# Minibinder variants against odorant binding protein 4 from Mirini

Target sequence: MDTHFGLLIASLAILHTANAVINKDYLEKVVTAKDKCLKEFNVDDSVVEDFIVRYNKPQSESGKCMVACYMEERGMMKDGKTITEQVMLDNQEKWIAATHVNMGKEVIDTCDKEVPNEKNDKCDLAVDYMMCLVKRGDEAGLPKMDVAQLKH

Starting binder sequence: SKSYQEQFLDSLSEEEKQELAENLKALERLRRRIRKEKDGDFKERIKKILRNSIRDFTKLVRKLLRRFRRMKRRQ

Co-folded model of the target and the binder:
Amino acid sequence: MDTHFGLLIASLAILHTANAVINKDYLEKVVTAKDKCLKEFNVDDSVVEDFIVRYNKPQSESGKCMVACYMEERGMMKDGKTITEQVMLDNQEKWIAATHVNMGKEVIDTCDKEVPNEKNDKCDLAVDYMMCLVKRGDEAGLPKMDVAQLKH
Amino acid sequence: SKSYQEQFLDSLSEEEKQELAENLKALERLRRRIRKEKDGDFKERIKKILRNSIRDFTKLVRKLLRRFRRMKRRQ
Repeated sequence: MDTHFGLLIASLAILHTANAVINKDYLEKVVTAKDKCLKEFNVDDSVVEDFIVRYNKPQSESGKCMVACYMEERGMMKDGKTITEQVMLDNQEKWIAATHVNMGKEVIDTCDKEVPNEKNDKCDLAVDYMMCLVKRGDEAGLPKMDVAQLKH
Repeated sequence: SKSYQEQFLDSLSEEEKQELAENLKALERLRRRIRKEKDGDFKERIKKILRNSIRDFTKLVRKLLRRFRRMKRRQ
């Protein structure tokens, strides 16, 4: 098994120029929830790009609460608290590859420790928690979400 | 005539090929990260991710090979 497995892995290593790392159905859910919350809080789409590309947290209350709205729409926040089980399910839905799912599990474990569910404003908590996921995900080597995919 | 490897790859959907390819790319990134990482605690966490991911990838490959072998027996 190990010899045949090693030969198979080597053969597959040259397979492709991979174009899709994220599940299509997941991406549609992200866009829908994002657009709803941007509209509700009258927040410009550039805030999303600044957040995920430039690590710039929104400073306005409306920008912060748009992030909380997104987490609530996706089930990852309820009653002002992050819901780790739902963040883990979100991670499992996101990635086509189990390797990326496993990387994401470690990122979530880290961010639960770094941004705990304590006495924070839900909008501040959401911004801090989501920024932790973005930064720690990038540090772990997870593929970054393509901003162009989010604008449709 | 096609090789055994080519026949196996032909038995896969585009989605299955994509999944295998993305896993291989991610595993190689993890291996490179381990070589470069100097923080012992973080390095051990990355090694755990790699071990779990190799296990999961092996399960996927075995599943696809069993399906392919069943298909070949019918021919």

All structures and binding effects described here were predicted by computation, not measured.

## Helix 2 and the contacts around target T99

Variant 1 introduced E28→R into helix 2 of the starting binder, which served as the first reference (the best design so far). E28 had no stable contact with the target. The modelled interaction was essentially unchanged, and the mutation was not kept. Arginine found no lasting partner either, which probably explains why the charge reversal mattered so little.

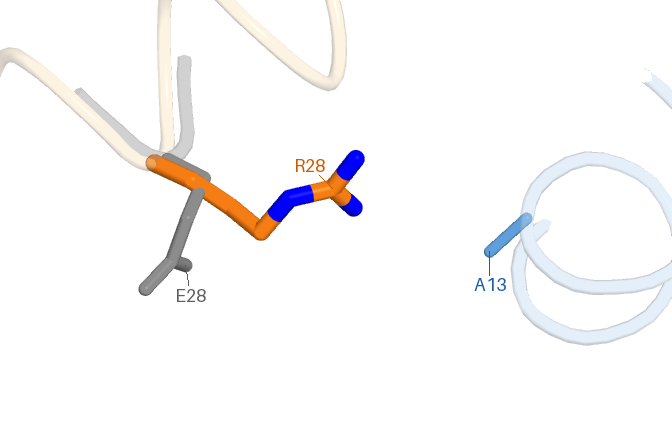
Binder E28→R near target A13, with the old side chain in gray, the new one in orange and the target in blue. These views use one predicted model apiece and draw its polar contacts as dashes; the discussion ignores those that don't recur across predictions.

Variant 2 carried N23→Y in helix 2. Binder N23 rested against target A97 and hydrogen-bonded to both the backbone and side chain of target T99. The variant scored far below the reference and could not be placed reliably on the target. A bulky phenol ring probably could not reproduce the bonding geometry of the compact amide.

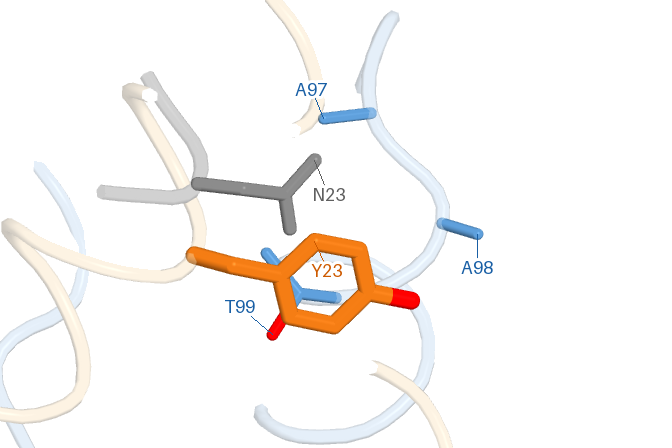
Binder N23→Y with target A97, A98 and T99.

In variant 3, S53→H replaced a helix 3 serine that lay against target T99 and hydrogen-bonded to target N102. The modelled interaction became much weaker. No dependable binding arrangement emerged, perhaps because the imidazole needed more room than the site offered.

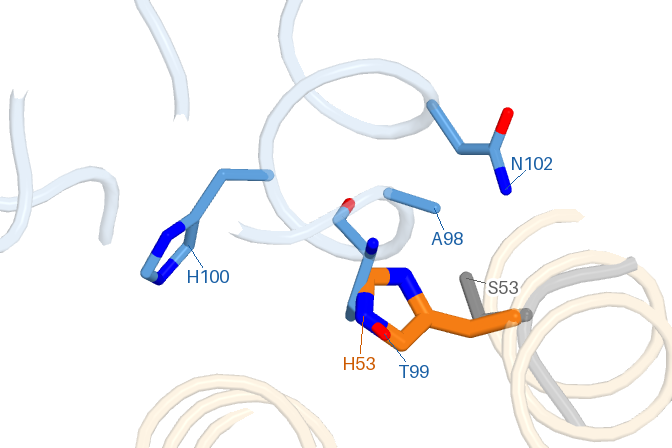
Binder S53→H, laid onto the reference pose, with target T99 and N102.

Variant 4 made the conservative mutation K25→R in helix 2, where lysine touched target H16. It scored level with the reference and was set aside. The binder shifted, with R25 contacting target A13 and hydrogen-bonding to the backbone of target A13 and H16, while helix 1 gained contacts with target F5 and L8. These additions brought no evident predicted benefit.

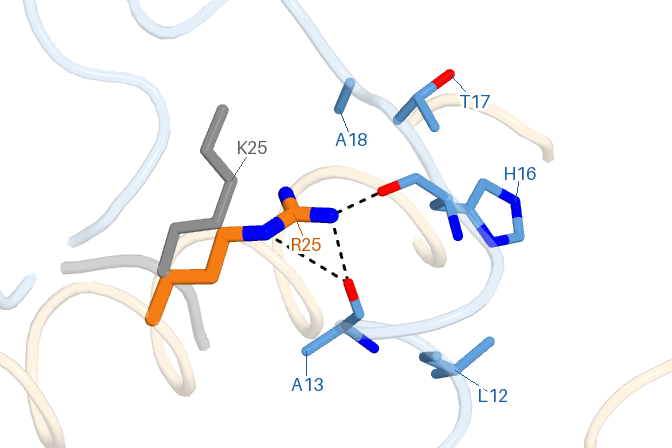
Binder K25→R with target A13, H16 and A18.

Variant 5 combined E22→A and L24→P in helix 2. Binder E22 had packed against target A18 and V21, and binder L24 against target I9 and L12. The pair was expected to hurt binding, and the position of the binder became uncertain. Proline may have disrupted the helix, but its effect could not be separated from the shortening of residue 22.

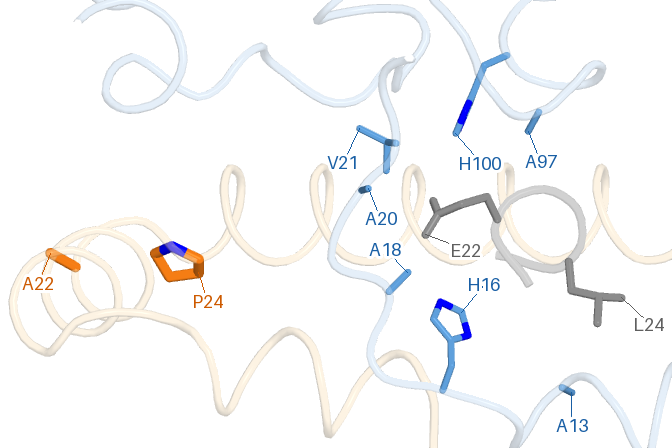
Binder E22→A and L24→P, laid onto the reference pose, with target A13, A18 and V21.

Variant 6 placed S53→R at the binder serine that contacted target T99 and N102. It scored far below the reference, without a well-defined complex. Together with the histidine result, this suggested that the site had room for a small hydroxyl group but not for a large side chain, even one able to donate hydrogen bonds.

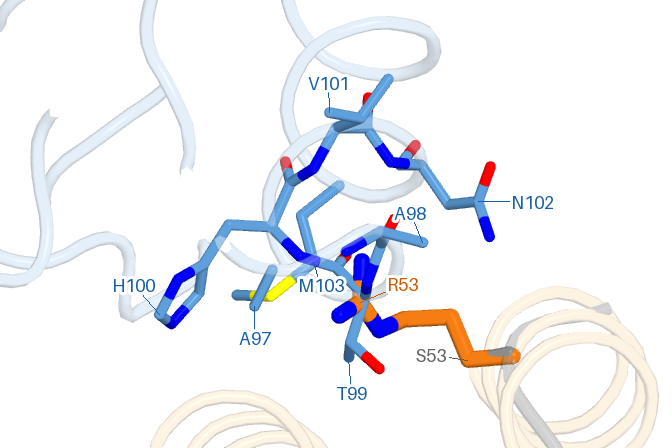
Binder S53→R, laid onto the reference pose, with target residues A97 to M103.

## The target loop around A20

Variant 7 carried E22→Q, exchanging the carboxylate beside target A18 and V21 for an amide of similar size. The modelled interaction became much stronger, and this variant became the reference. Q22 packed against target A20 and V21 and hydrogen-bonded to the A20 backbone. Unlike glutamate, glutamine can donate a hydrogen bond to a backbone carbonyl, and it is less costly to bury; both properties plausibly suited this loop.

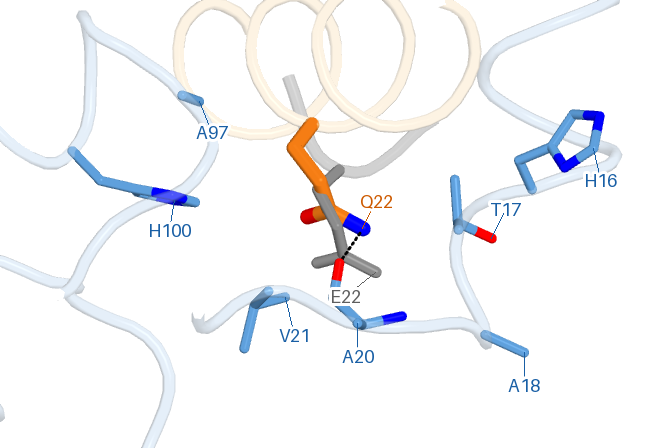
Binder E22→Q with target A18, A20 and V21.

## The surface around target M103

In variant 8, I49→T altered a helix 3 residue that lay against target N102, M103 and E106. The mutation was expected to help binding and was carried forward. T49 still touched N102 and M103, while binder R45 gained packing against E106 and binder R33 lost a hydrogen bond to the backbone of target E139. A smaller, partly polar side chain may have better matched this mixed surface.

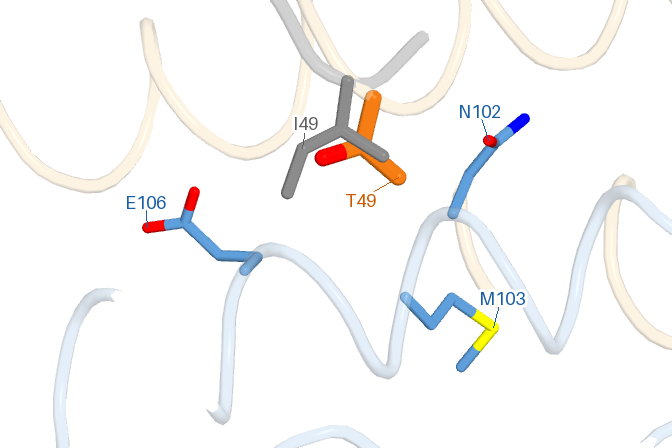
Binder I49→T with target N102, M103 and E106.

Variant 9 changed the same position with T49→N, removing the threonine that met target N102 and M103. The modelled interaction weakened sharply, and no reliable placement was found. Polarity alone therefore seemed insufficient. Isoleucine and threonine both branch at the β-carbon and carry a methyl group there, features that asparagine lacks and that packing against M103 may have required.

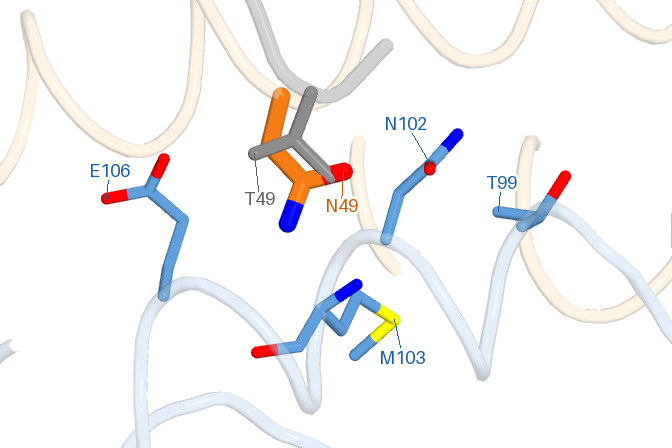
Binder T49→N with target T99, N102, M103 and E106.

Variant 10 introduced L30→F in helix 2, where leucine contacted target M103. It scored above the reference and replaced it. The ring reached target T99, H100, M103, A140, G141 and L142, and this broader coverage probably contributed. The binder also moved: its R33 engaged target D138 and G141, while its Q18 and E19 lost their contacts with target A18 and I96, respectively.

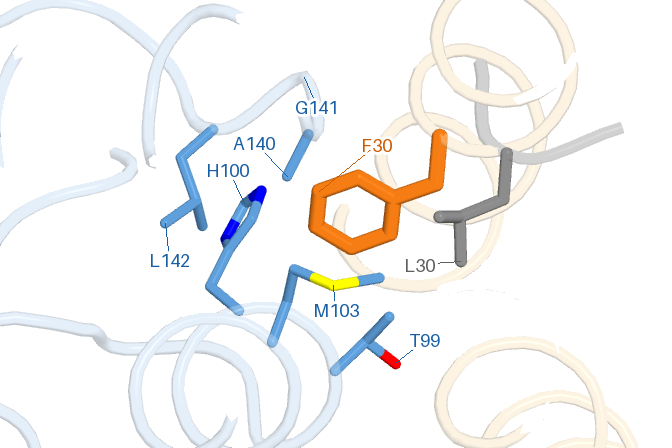
Binder L30→F with target T99, H100, M103 and A140 to L142.

## The target's N-terminal segment

Variant 11 carried Q22→W. In the reference, binder Q22 touched target A18 and I96 and hydrogen-bonded to the backbone of target A20. Tryptophan was expected to hurt binding and was not retained. It lay against target A18, A20, V21 and I96 but lacked the hydrogen bond, suggesting that extra nonpolar surface did not compensate for a well-placed amide.

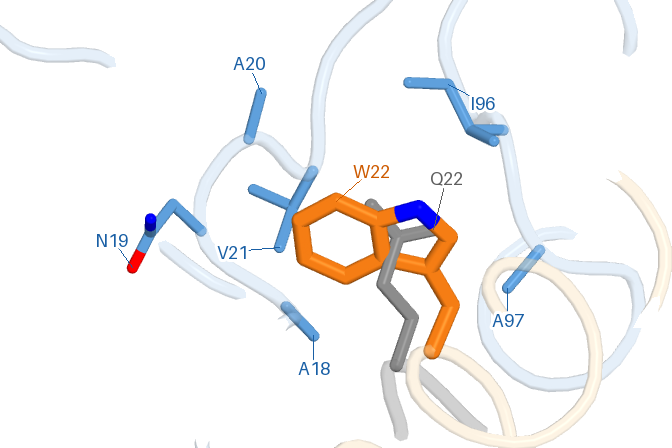
Binder Q22→W with target A18, A20, V21 and I96.

Variant 12 paired K25→R in helix 2 with T58→I in helix 3. K25 only grazed target A18, and T58 rested on target F5. The variant scored below the reference. R25 packed against A18 and bonded to its backbone, whereas I58 made no persistent target contact. The earlier neutrality of K25→R pointed toward T58→I as the cause, although that comparison involved a different reference.

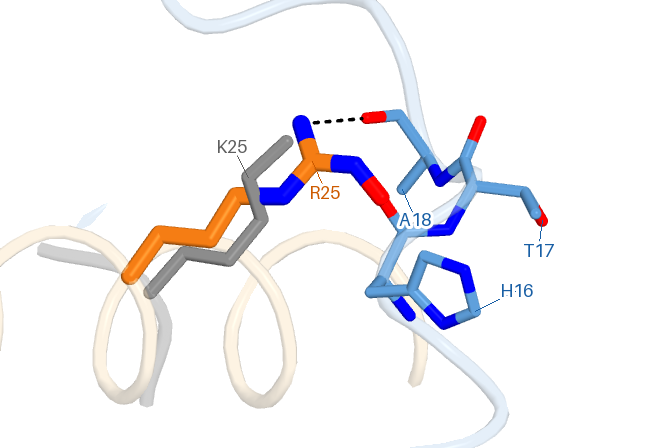
Binder K25→R with target H16, T17 and A18.

## Contacts near target G141 and the T99 helix

Variant 13 combined R29→V with the reversion F30→L in helix 2. R29 had hydrogen-bonded to the backbone of target G141, and F30 had spanned the patch between target T99 and L142. The modelled interaction grew stronger, and both mutations entered the reference. V29 packed against G141, L30 touched only target M103, and a shift of the binder brought its E19 back to target I96. This design differed from the lower-scoring variant 8 only by R29→V, so valine appeared beneficial, perhaps by fitting closely against the glycine. Valine was not tested alongside F30.

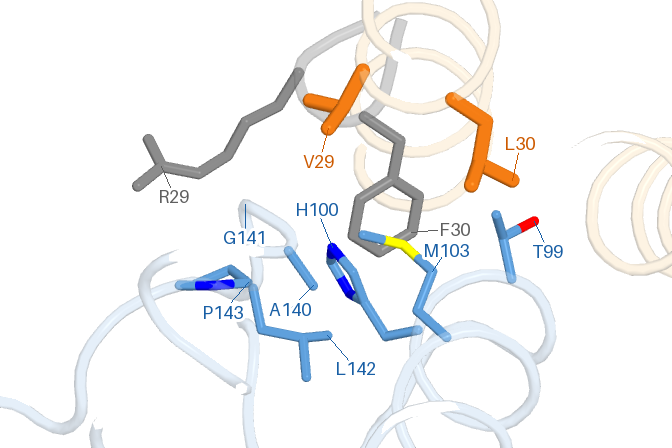
Binder R29→V and F30→L with target M103, A140, G141 and L142.

In variant 14, V29→D changed the binder residue against target G141, and D56→V replaced a helix 3 aspartate that hydrogen-bonded to target N102. The result scored far below the reference, with no trustworthy bound arrangement. Burying a charge at position 29, losing the hydrogen bond at position 56, or both could have been responsible.

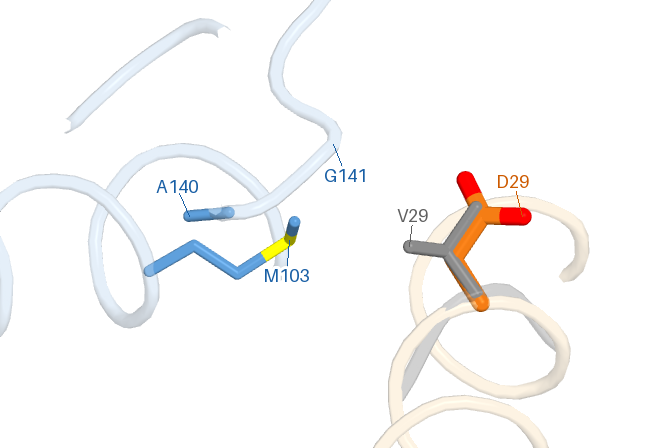
Binder V29→D, laid onto the reference pose, with target M103, A140 and G141.

Variant 15 made the mutation A26→V in helix 2, where the alanine methyl group sat against target T99 and H100. This was expected to hurt binding severely, and the complex was no longer well defined. The branched side chain probably prevented the binder and target helices from approaching as closely.

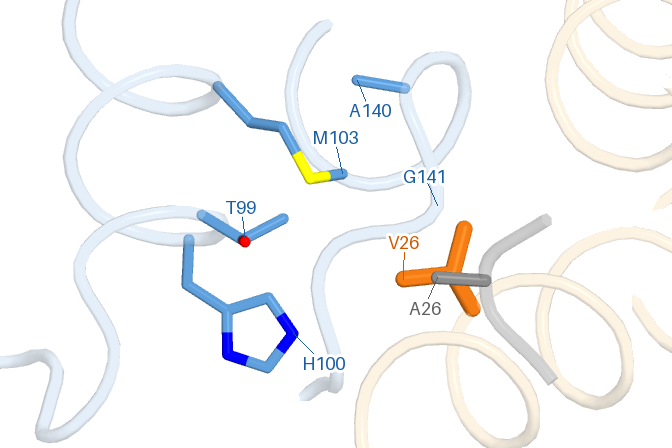
Binder A26→V with target T99, H100 and M103.

## The edges of the interface

Variant 16 combined E15→Y in helix 2 and F42→Q in helix 3, at positions that had no consistent target contact. It scored above the reference and was carried forward. Y15 packed against target I96 and hydrogen-bonded to target N23. Q42 hydrogen-bonded to target E106, which lost its salt bridge with binder R45. Both new side chains appeared to extend the interface, but neither was tested alone.

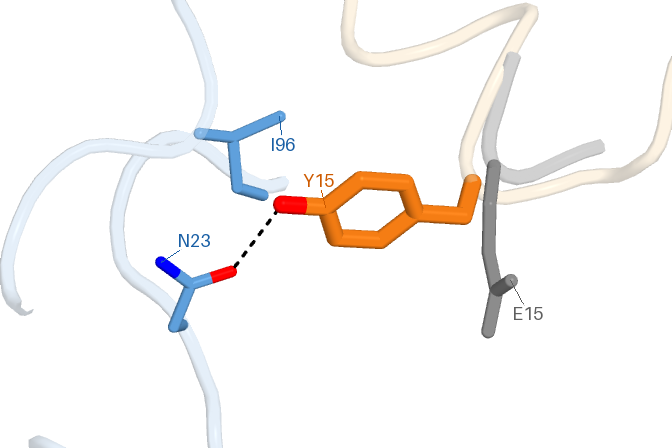
Binder E15→Y with target N23 and I96.

Variant 17 introduced L65→Q in helix 3, where leucine lay against target F5. The modelled interaction stayed about the same, and leucine was retained. Glutamine only brushed the aromatic ring, which suggested that this hydrophobic contact had contributed little.

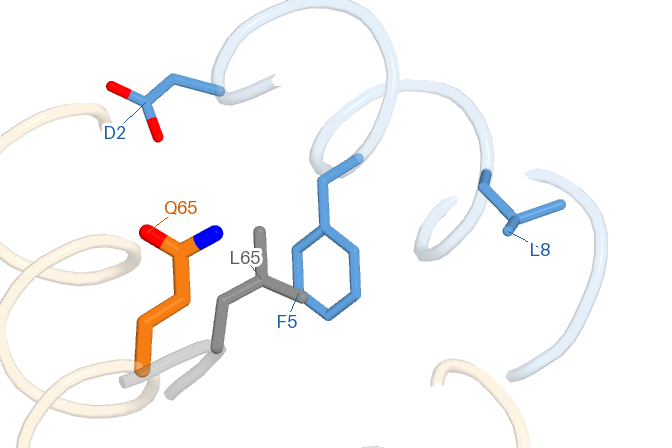
Binder L65→Q with target D2, F5 and L8.

## The interface as a whole

The best design was variant 16, which scored far above the starting binder and carried E15→Y, E22→Q, R29→V, F42→Q and I49→T. Its interface was predicted with confidence.

Final binder sequence: SKSYQEQFLDSLSEYEKQELAQNLKALEVLRRRIRKEKDGDQKERIKKTLRNSIRDFTKLVRKLLRRFRRMKRRQ

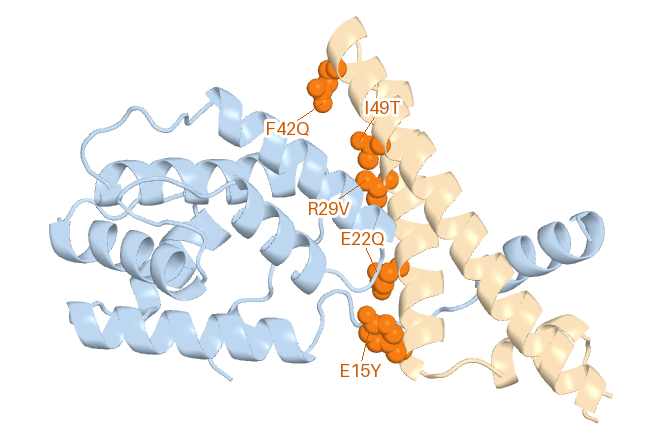
The final complex, with the target in pale blue, the binder in pale orange and the side chains that differ from the start as orange spheres.

The predictions favored compact side chains facing the target helix that bears T99, N102 and M103. On the binder, these were a hydrogen-bonding asparagine at 23, alanine at 26, serine at 53 and the small, branched threonine at 49. Enlarging residue 23, 26 or 53 was strongly disfavored, as was asparagine at 49. Against the target loop around A20, the preferred residue at binder position 22 was glutamine, whose neutral amide bonded to the backbone where glutamate and tryptophan did not.

Around this core, the predictions favored valine at binder position 29 against target G141, accompanied by a hydrophobic residue at 30 against target M103. Binder Y15 and Q42 were favored as a pair, while positions 28 and 65 tolerated the substitutions tried. On the less direct evidence of double mutations, the predictions also argued for keeping binder D56 and T58 and for avoiding proline at 24 and aspartate at 29.